# Minibinder mutations against ferrous ion uptake protein A

Target, ferrous ion uptake protein A from the Terrabacteria group: MTLDQTKPGQTFLIRSIDDPAARLAAIRFGIAEGSRASCQTVLPGGPVVVRKGKQEMALGRSLAHRITVELVEG

Starting minibinder, 90 residues: DFLKKLKPEFFVGGKVAGVVDVRGMKMKEKKDEIEFRKIDKNGNLIILTVMKDSLKPDHYIVQAQFYYPSGRIKAYSFDVSEEELEKMAQ

Predicted complex (target, then binder):
């Protein structure tokens, strides 16, 4: 599934980011393949807010769609 | 419009990352990106990064990072058109 399909409260592992620009952008947030993060908020028609530690990151839907995640905690 | 979808609610606490005024920022040009940074009067480190989108021609990925003295970090990343980028660069 892609990051834009996550719901608030879900925790996930970043599986892949195939797009070079999106990968570089994610690395600057401290998110890379293998990173664990959670969905904090999804704004209707707007960005997906992701939390990792003390970092809160709003990602536009286009960028979020380029990031493949795997839900964890089950 | 992409930027208009950034409403106050995407923050915990409901604030939008403002349009960053690049005047007075220190610019660093790299191979595939341009970085602007400054420390504002409150001690916040503000970093704005612009890079070409590899997927959409004439589009750019804009990242704004705000490092607060408290240790909190907020970041915003958007894919924007060249027209939107021109508004931010002027």
């Amino acid at each position: 599934m892609t990051l834009d399909q996550t719901k608030p409260g879900q925790t996930f592992l970043i599986r892949s980011i195939d797009d070079p620009a999106a990968r570089l952008a994610a690395i600057r947030f401290g998110i890379a393949e293998g990173s664990r993060a959670s969905c904090q908020t999804v704004l209707p028609g707007g960005p997906v807010v992701v939390r990792k530690g003390k970092q809160e990151m709003a990602l536009g839907r286009s960028l979020a769609h380029r990031i493949t995640v795997e839900l964890v905690e089950g | 419009d992409f930027l208009k979808k950034l409403k106050p609610e995407f923050f915990v606490g409901g604030k939008v990352a403002g349009v960053v005024d690049v005047r007075g920022m220190k610019m660093k040009e790299k191979k595939d990106e341009i970085e602007f940074r400054k420390i504002d009067k409150n001690g916040n480190l503000i970093i704005l990064t612009v890079m070409k989108d590899s997927l959409k021609p004439d589009h750019y990925i804009v990242q704004a990072q705000f490092y607060y003295p408290s240790g909190r970090i907020k970041a915003y990343s958007f894919d924007v058109s060249e027209e939107e980028l021109e508004k931010m660069a002027q």

The site combined an exposed strand edge with a helical surface. In the starting design, binder strand 7 made backbone hydrogen bonds through I73, A75 and S77 to target K54, E56, A58 and G60. The binder's sheet covered a nonpolar patch formed by target A21, L24, A25, F29 and L63, bordered by the charged D19, R28 and R66.

All structures and binding outcomes described here came from computation, not experiment. Each mutant was compared with the template, meaning the best design up to that point.

## E to K at position 9

Changing E to K at position 9 left predicted affinity about the same, and the template was kept. Neither side chain on binder strand 1 made a lasting target contact, which may explain why a charge reversal was tolerated.

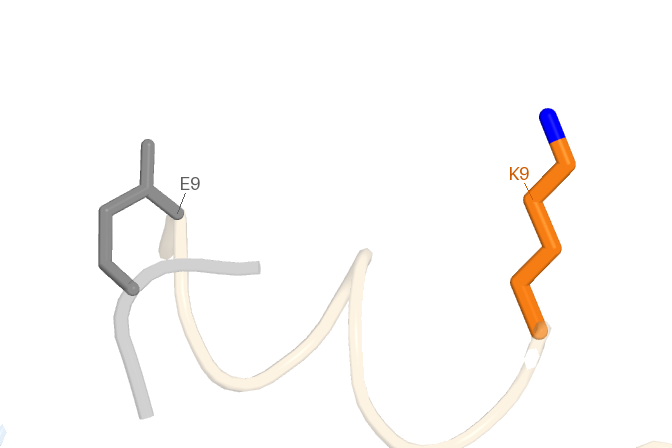
E to K at position 9, with the old side chain gray and the new one orange; target residues, blue in close-ups, are too distant to appear. Throughout, dashed lines are the polar contacts of just the one model drawn; only those that persist from model to model count as bonds in the text.

## V to I at position 12

The calculation was indifferent to V to I at position 12, so valine stayed. Isoleucine added a carbon while keeping the branched shape that suits a strand, and neither residue engaged the target consistently in this comparison.

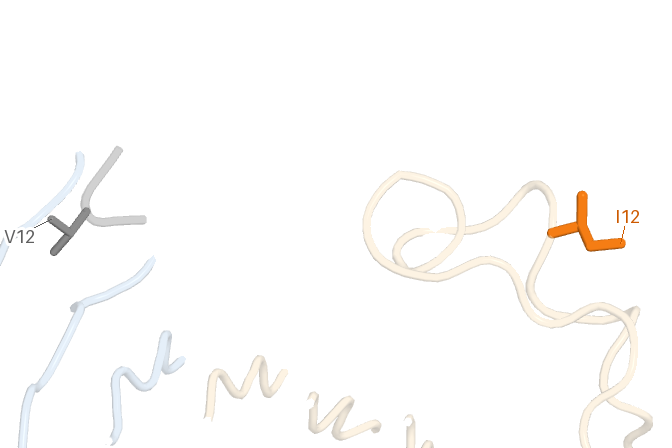
V to I at position 12, with no target residue near enough to show.

## E to Y at position 33

Mutating E to Y at position 33 increased predicted affinity, and this mutant became the template. On binder strand 4, E33 had formed a salt bridge with target R28. The tyrosine instead lay against target L24 and R28 and hydrogen-bonded to the arginine. Binder E35 took up a salt bridge to that arginine, while binder T49 gained both packing and a hydrogen bond with it.

The benefit probably came from covering nonpolar surface with a ring while still giving target R28 an acidic partner.

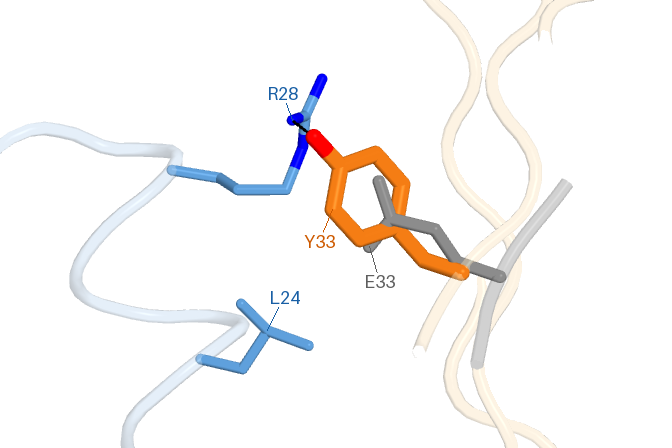
E to Y at position 33, beside target L24 and R28.

## S to P at position 54

The mutant with S to P at position 54 was a far poorer predicted binder and was dropped. In the template, this loop serine hydrogen-bonded to target D19 and the backbone of target A21, and rested against target P20.

The mutant could not be placed reliably on the target, so its contacts were unknown. Proline lacks both a hydroxyl and a backbone NH and restricts the chain, so it plausibly removed the hydrogen bonds or distorted the loop.

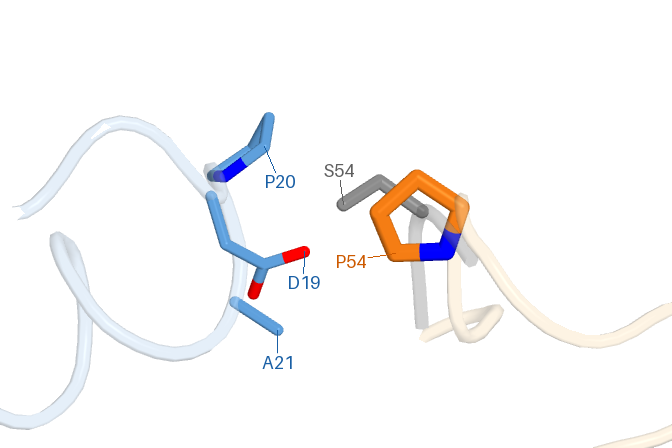
S to P at position 54, with target D19, P20 and A21.

## P to V at position 8

P to V at position 8 was strongly favored by the calculation and joined Y33 in the template. The contacts did not explain this, as neither residue touched the target consistently. Position 8 lay in binder strand 1, and valine suits a strand much better than proline, so a better-formed binder sheet was one possible cause.

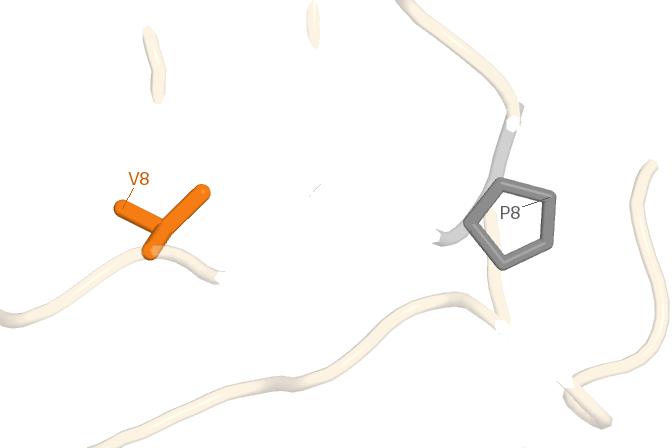
P to V at position 8, with no target residue within drawing range.

## S to W at position 77

Predicted affinity decreased sharply with S to W at position 77, and serine was retained. On binder strand 7, S77 touched target F29 and paired through its backbone with target A58 and G60. Tryptophan kept these interactions and also reached target A25, A26, L59, L63 and I67, while binder D79 gained a hydrogen bond to target S62.

More contact thus did not mean a better prediction. The indole may have been too bulky for the space where the paired strands met the target's helices.

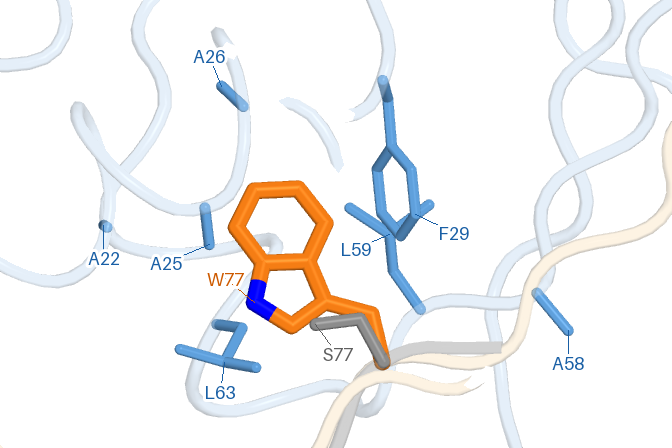
S to W at position 77, among target residues including A25, A26, F29, L59 and L63.

## G to I at position 13

With G to I at position 13, the design was much less likely to bind, by the model, and the template stood. The loop glycine only grazed target L43, and isoleucine had no persistent contact, so the interface offered little explanation. Glycine can adopt backbone angles that are difficult for a branched residue, and this loop may have needed them.

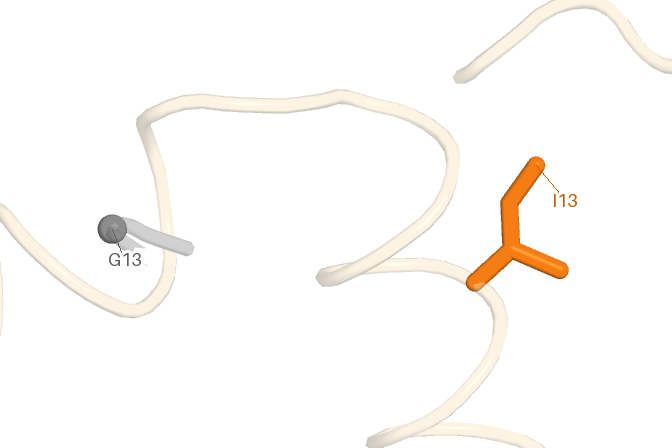
G to I at position 13, without any target residue close enough to display.

## Q to E at position 65

The calculation strongly disfavored Q to E at position 65, which was not carried forward. On binder strand 6, Q65 had hydrogen-bonded to the backbone of target R28 and leaned on target F29. Glutamate exchanged these for packing and a salt bridge with target R28. The backbone of binder S70 gained a hydrogen bond to target K54, but binder Y33 lost its hold on the arginine and binder T49 lost its packing there.

Glutamate's side chain cannot donate a hydrogen bond to a backbone carbonyl, and its charge may have drawn target R28 away from a better arrangement.

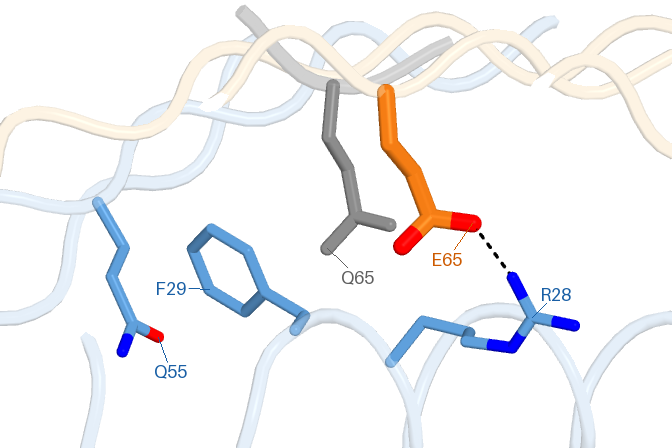
Q to E at position 65, near target R28, F29 and Q55.

## T to K at position 49

T to K at position 49 caused a large decrease in predicted affinity and was discarded. The threonine on binder strand 5 had supported target R28 through packing and a hydrogen bond. Lysine put a positive charge beside that arginine, which lost its hydrogen bond to binder Y33 and its salt bridge to binder E35. Binder M51 also lost contact with target A25. Charge repulsion probably unsettled the whole cluster.

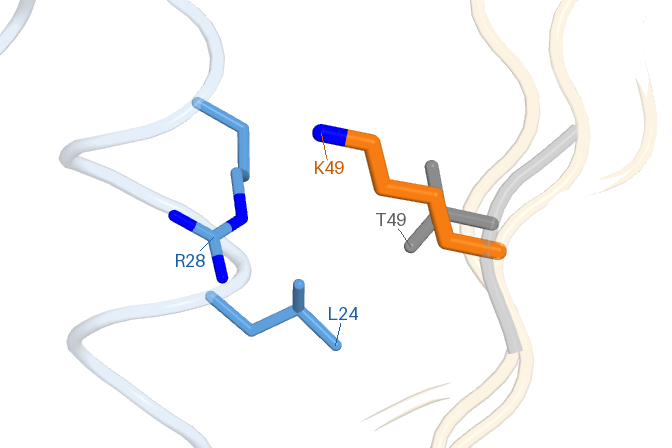
T to K at position 49, alongside target L24 and R28.

## S to M at position 77

Changing S to M at position 77 gave a much poorer predicted binder, so serine again stayed. Methionine preserved the backbone pairing but traded contact with target F29 for target A25, L59 and L63. Binder D79 gained a hydrogen bond to target S62, whereas binder Y33 disengaged from target R28 and binder M51 from target A25.

Both a flexible chain and a rigid ring had now fared badly here, suggesting that size was the problem.

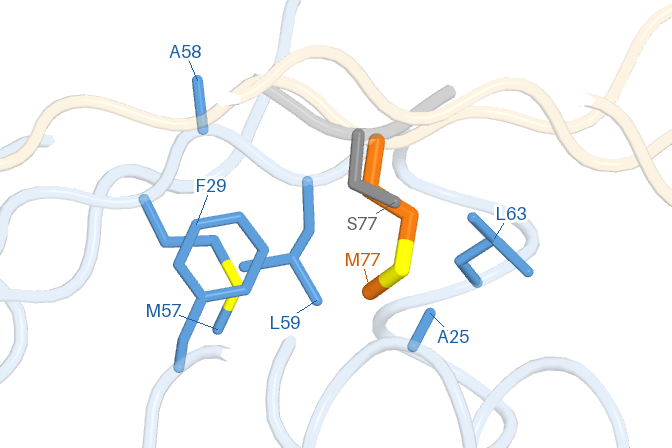
S to M at position 77, with target residues including A25, F29, L59 and L63.

## Y to E at position 33 and Q to V at position 65

Combining Y to E at position 33 with Q to V at position 65 greatly decreased predicted affinity, and neither was kept. Binder E33 regained its salt bridge with target R28, but the tyrosine's contacts and the bridge from binder E35 disappeared. Binder V65 replaced neither of glutamine's interactions with target R28 and F29, and binder M51 lost touch with target L24 and A25.

Undoing the earlier gain at position 33 probably contributed, but the valine's share could not be separated.

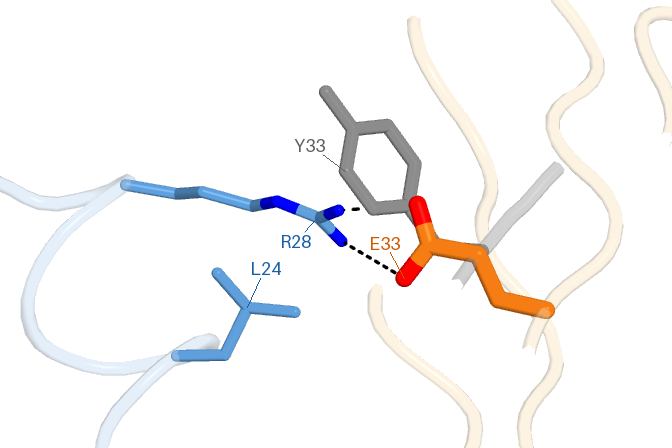
Y to E at position 33, shown with target L24 and R28.

## I to Y at position 61 and I to S at position 73

The mutant carrying I to Y at position 61 and I to S at position 73 was less likely to bind, by the model, and was set aside. On binder strand 6, Y61 retained isoleucine's contacts with target A21 and L63, added target A22 and A25, and hydrogen-bonded to target R66. Binder S73 kept the backbone pairing but no longer lay against target Q55. Binder S54 lost its hydrogen bond to target A21.

Either the tyrosine's fit or the reduced packing at position 73 could have been responsible.

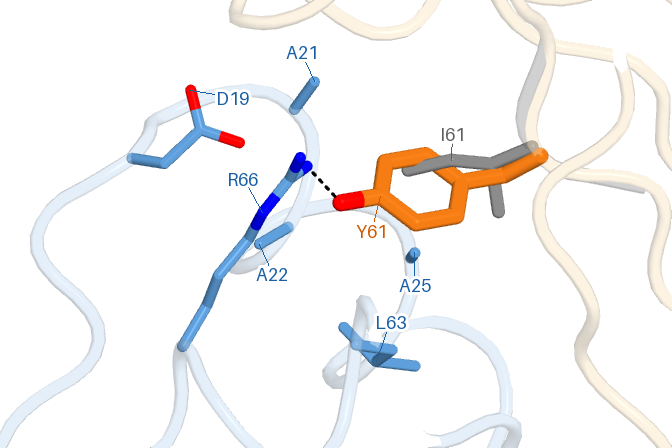
I to Y at position 61, surrounded by target D19, A21, A22, A25, L63 and R66.

## I to F at position 61 and F to M at position 78

Together, I to F at position 61 and F to M at position 78 made a better predicted binder, and both entered the template. Binder F61 touched target A21 and L63, as isoleucine had, and extended to target R66. On binder strand 7, M78 gave up phenylalanine's contacts with target P47 and G60, while binder D79 settled against target S62.

The new ring may have covered the helical patch more fully, or methionine may have let strand 7 sit better. Neither mutation was tested alone.

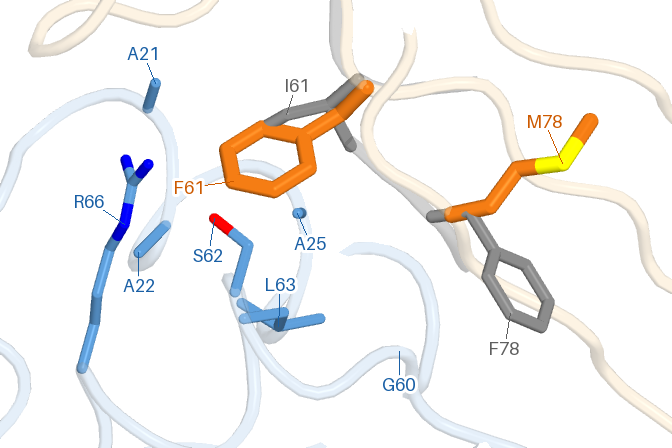
I to F at position 61 and F to M at position 78, with target residues including A21, G60, S62, L63 and R66.

## I to K at position 73

I to K at position 73 was heavily disfavored by the calculation, leaving the template unchanged. Lysine kept both the backbone bonds to target K54 and E56 and the contact with target Q55. Binder D79 gained a hydrogen bond to target S62, and binder S54 lost its bond to target A21.

These small shifts did not readily explain the drop. Isoleucine favors strands more than lysine or serine does, so it may have steadied the pairing.

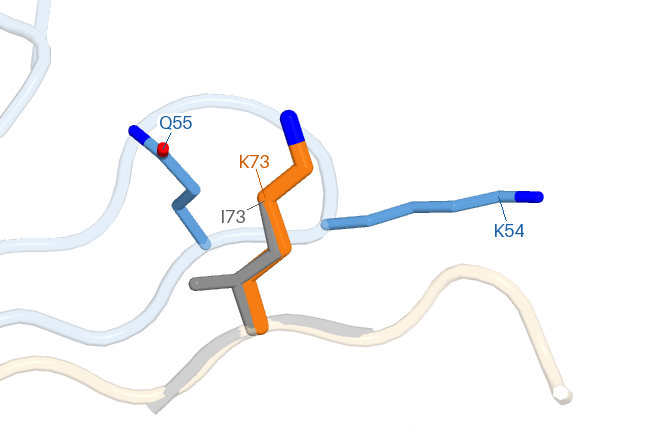
I to K at position 73, next to target K54 and Q55.

## I to V at position 47 and Q to A at position 63

Predicted affinity fell steeply when I to V at position 47 was paired with Q to A at position 63, and both were rejected. Binder position 47 only brushed target R28 with either side chain. On binder strand 6, A63 still touched target F29 but lost glutamine's packing with target A25 and the hydrogen bond to its backbone.

Binder M51, F61 and S77 gained interactions with target A21, A22 and G60, respectively, while binder S54 lost its bond to target A21. The missing amide was a plausible cause, although the valine's effect was not isolated.

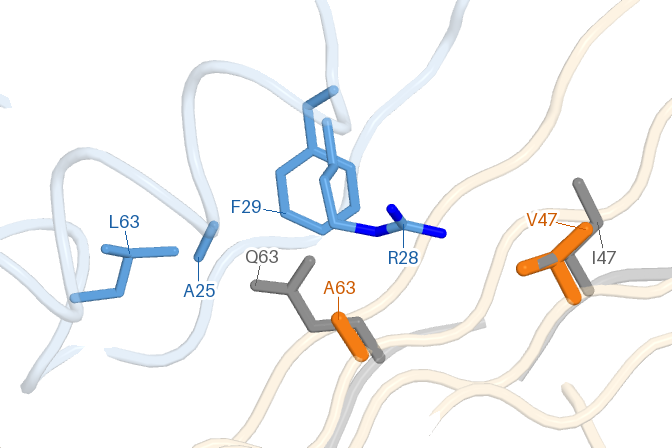
Q to A at position 63 and I to V at position 47, with target A25, R28, F29 and L63.

## Q to F at position 63

By the model, Q to F at position 63 made binding far less likely, and glutamine remained. Phenylalanine kept contact with target A25 and F29 but could not hydrogen-bond to the A25 backbone. Binder M51 shifted from target A25 to A21, and binder S77 gained a hydrogen bond to the backbone of target G60.

Both replacements at position 63 lacked glutamine's hydrogen bond, suggesting that nonpolar contact could not substitute for it.

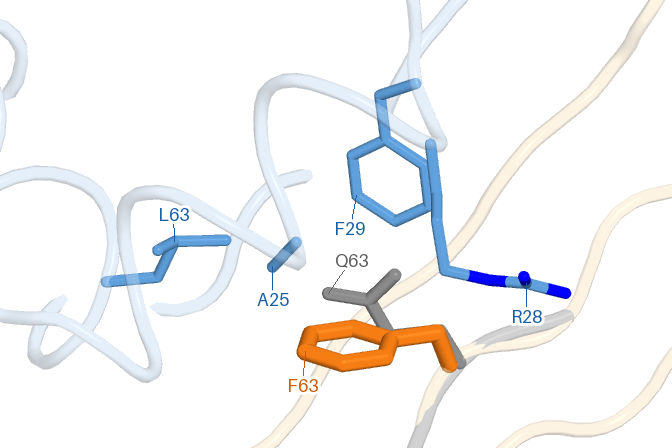
Q to F at position 63, facing target A25, R28, F29 and L63.

## The resulting design and the target's preferences

The best design overall: DFLKKLKVEFFVGGKVAGVVDVRGMKMKEKKDYIEFRKIDKNGNLIILTVMKDSLKPDHYFVQAQFYYPSGRIKAYSMDVSEEELEKMAQ

It carried P to V at position 8, E to Y at position 33, I to F at position 61 and F to M at position 78. It was a far better predicted binder than the start, with a confidently modelled interface.

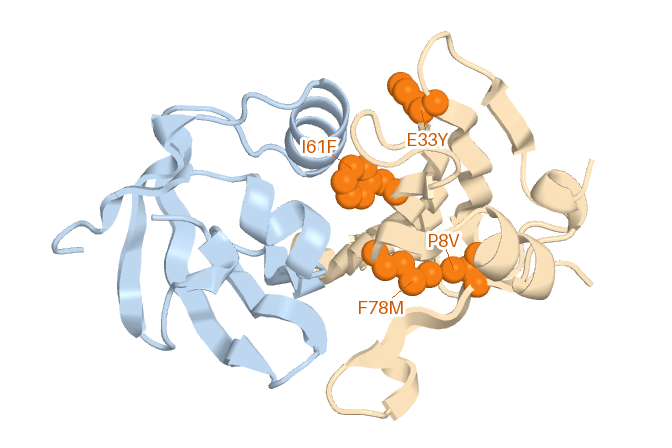
The whole final complex, with the target pale blue, the binder pale orange and side chains that differ from the start as orange spheres.

The predictions favored a binder that paired with the target's strand edge through positions 73, 75 and 77, with a strand-forming isoleucine at 73 and a small serine at 77. Around target R28, they favored an aromatic hydrogen-bond partner at binder position 33, an acid at 35 and a small polar residue at 49. Binder Q63, Q65 and S54 supplied neutral polar groups that bonded to the target's helical backbone. Nonpolar binder M51 and F61 covered the helical patch, although F61 was favored only in the company of M78. Binder D53 and D79, never varied, formed salt bridges with target R66.

Away from the main contacts, the predictions preferred valine to proline at binder position 8 and glycine to isoleucine at 13. They argued against bulk at 77, lysine at 49 or 73, proline at 54 and loss of the amide at 63 or 65, even when the replacement offered extra packing or a new salt bridge.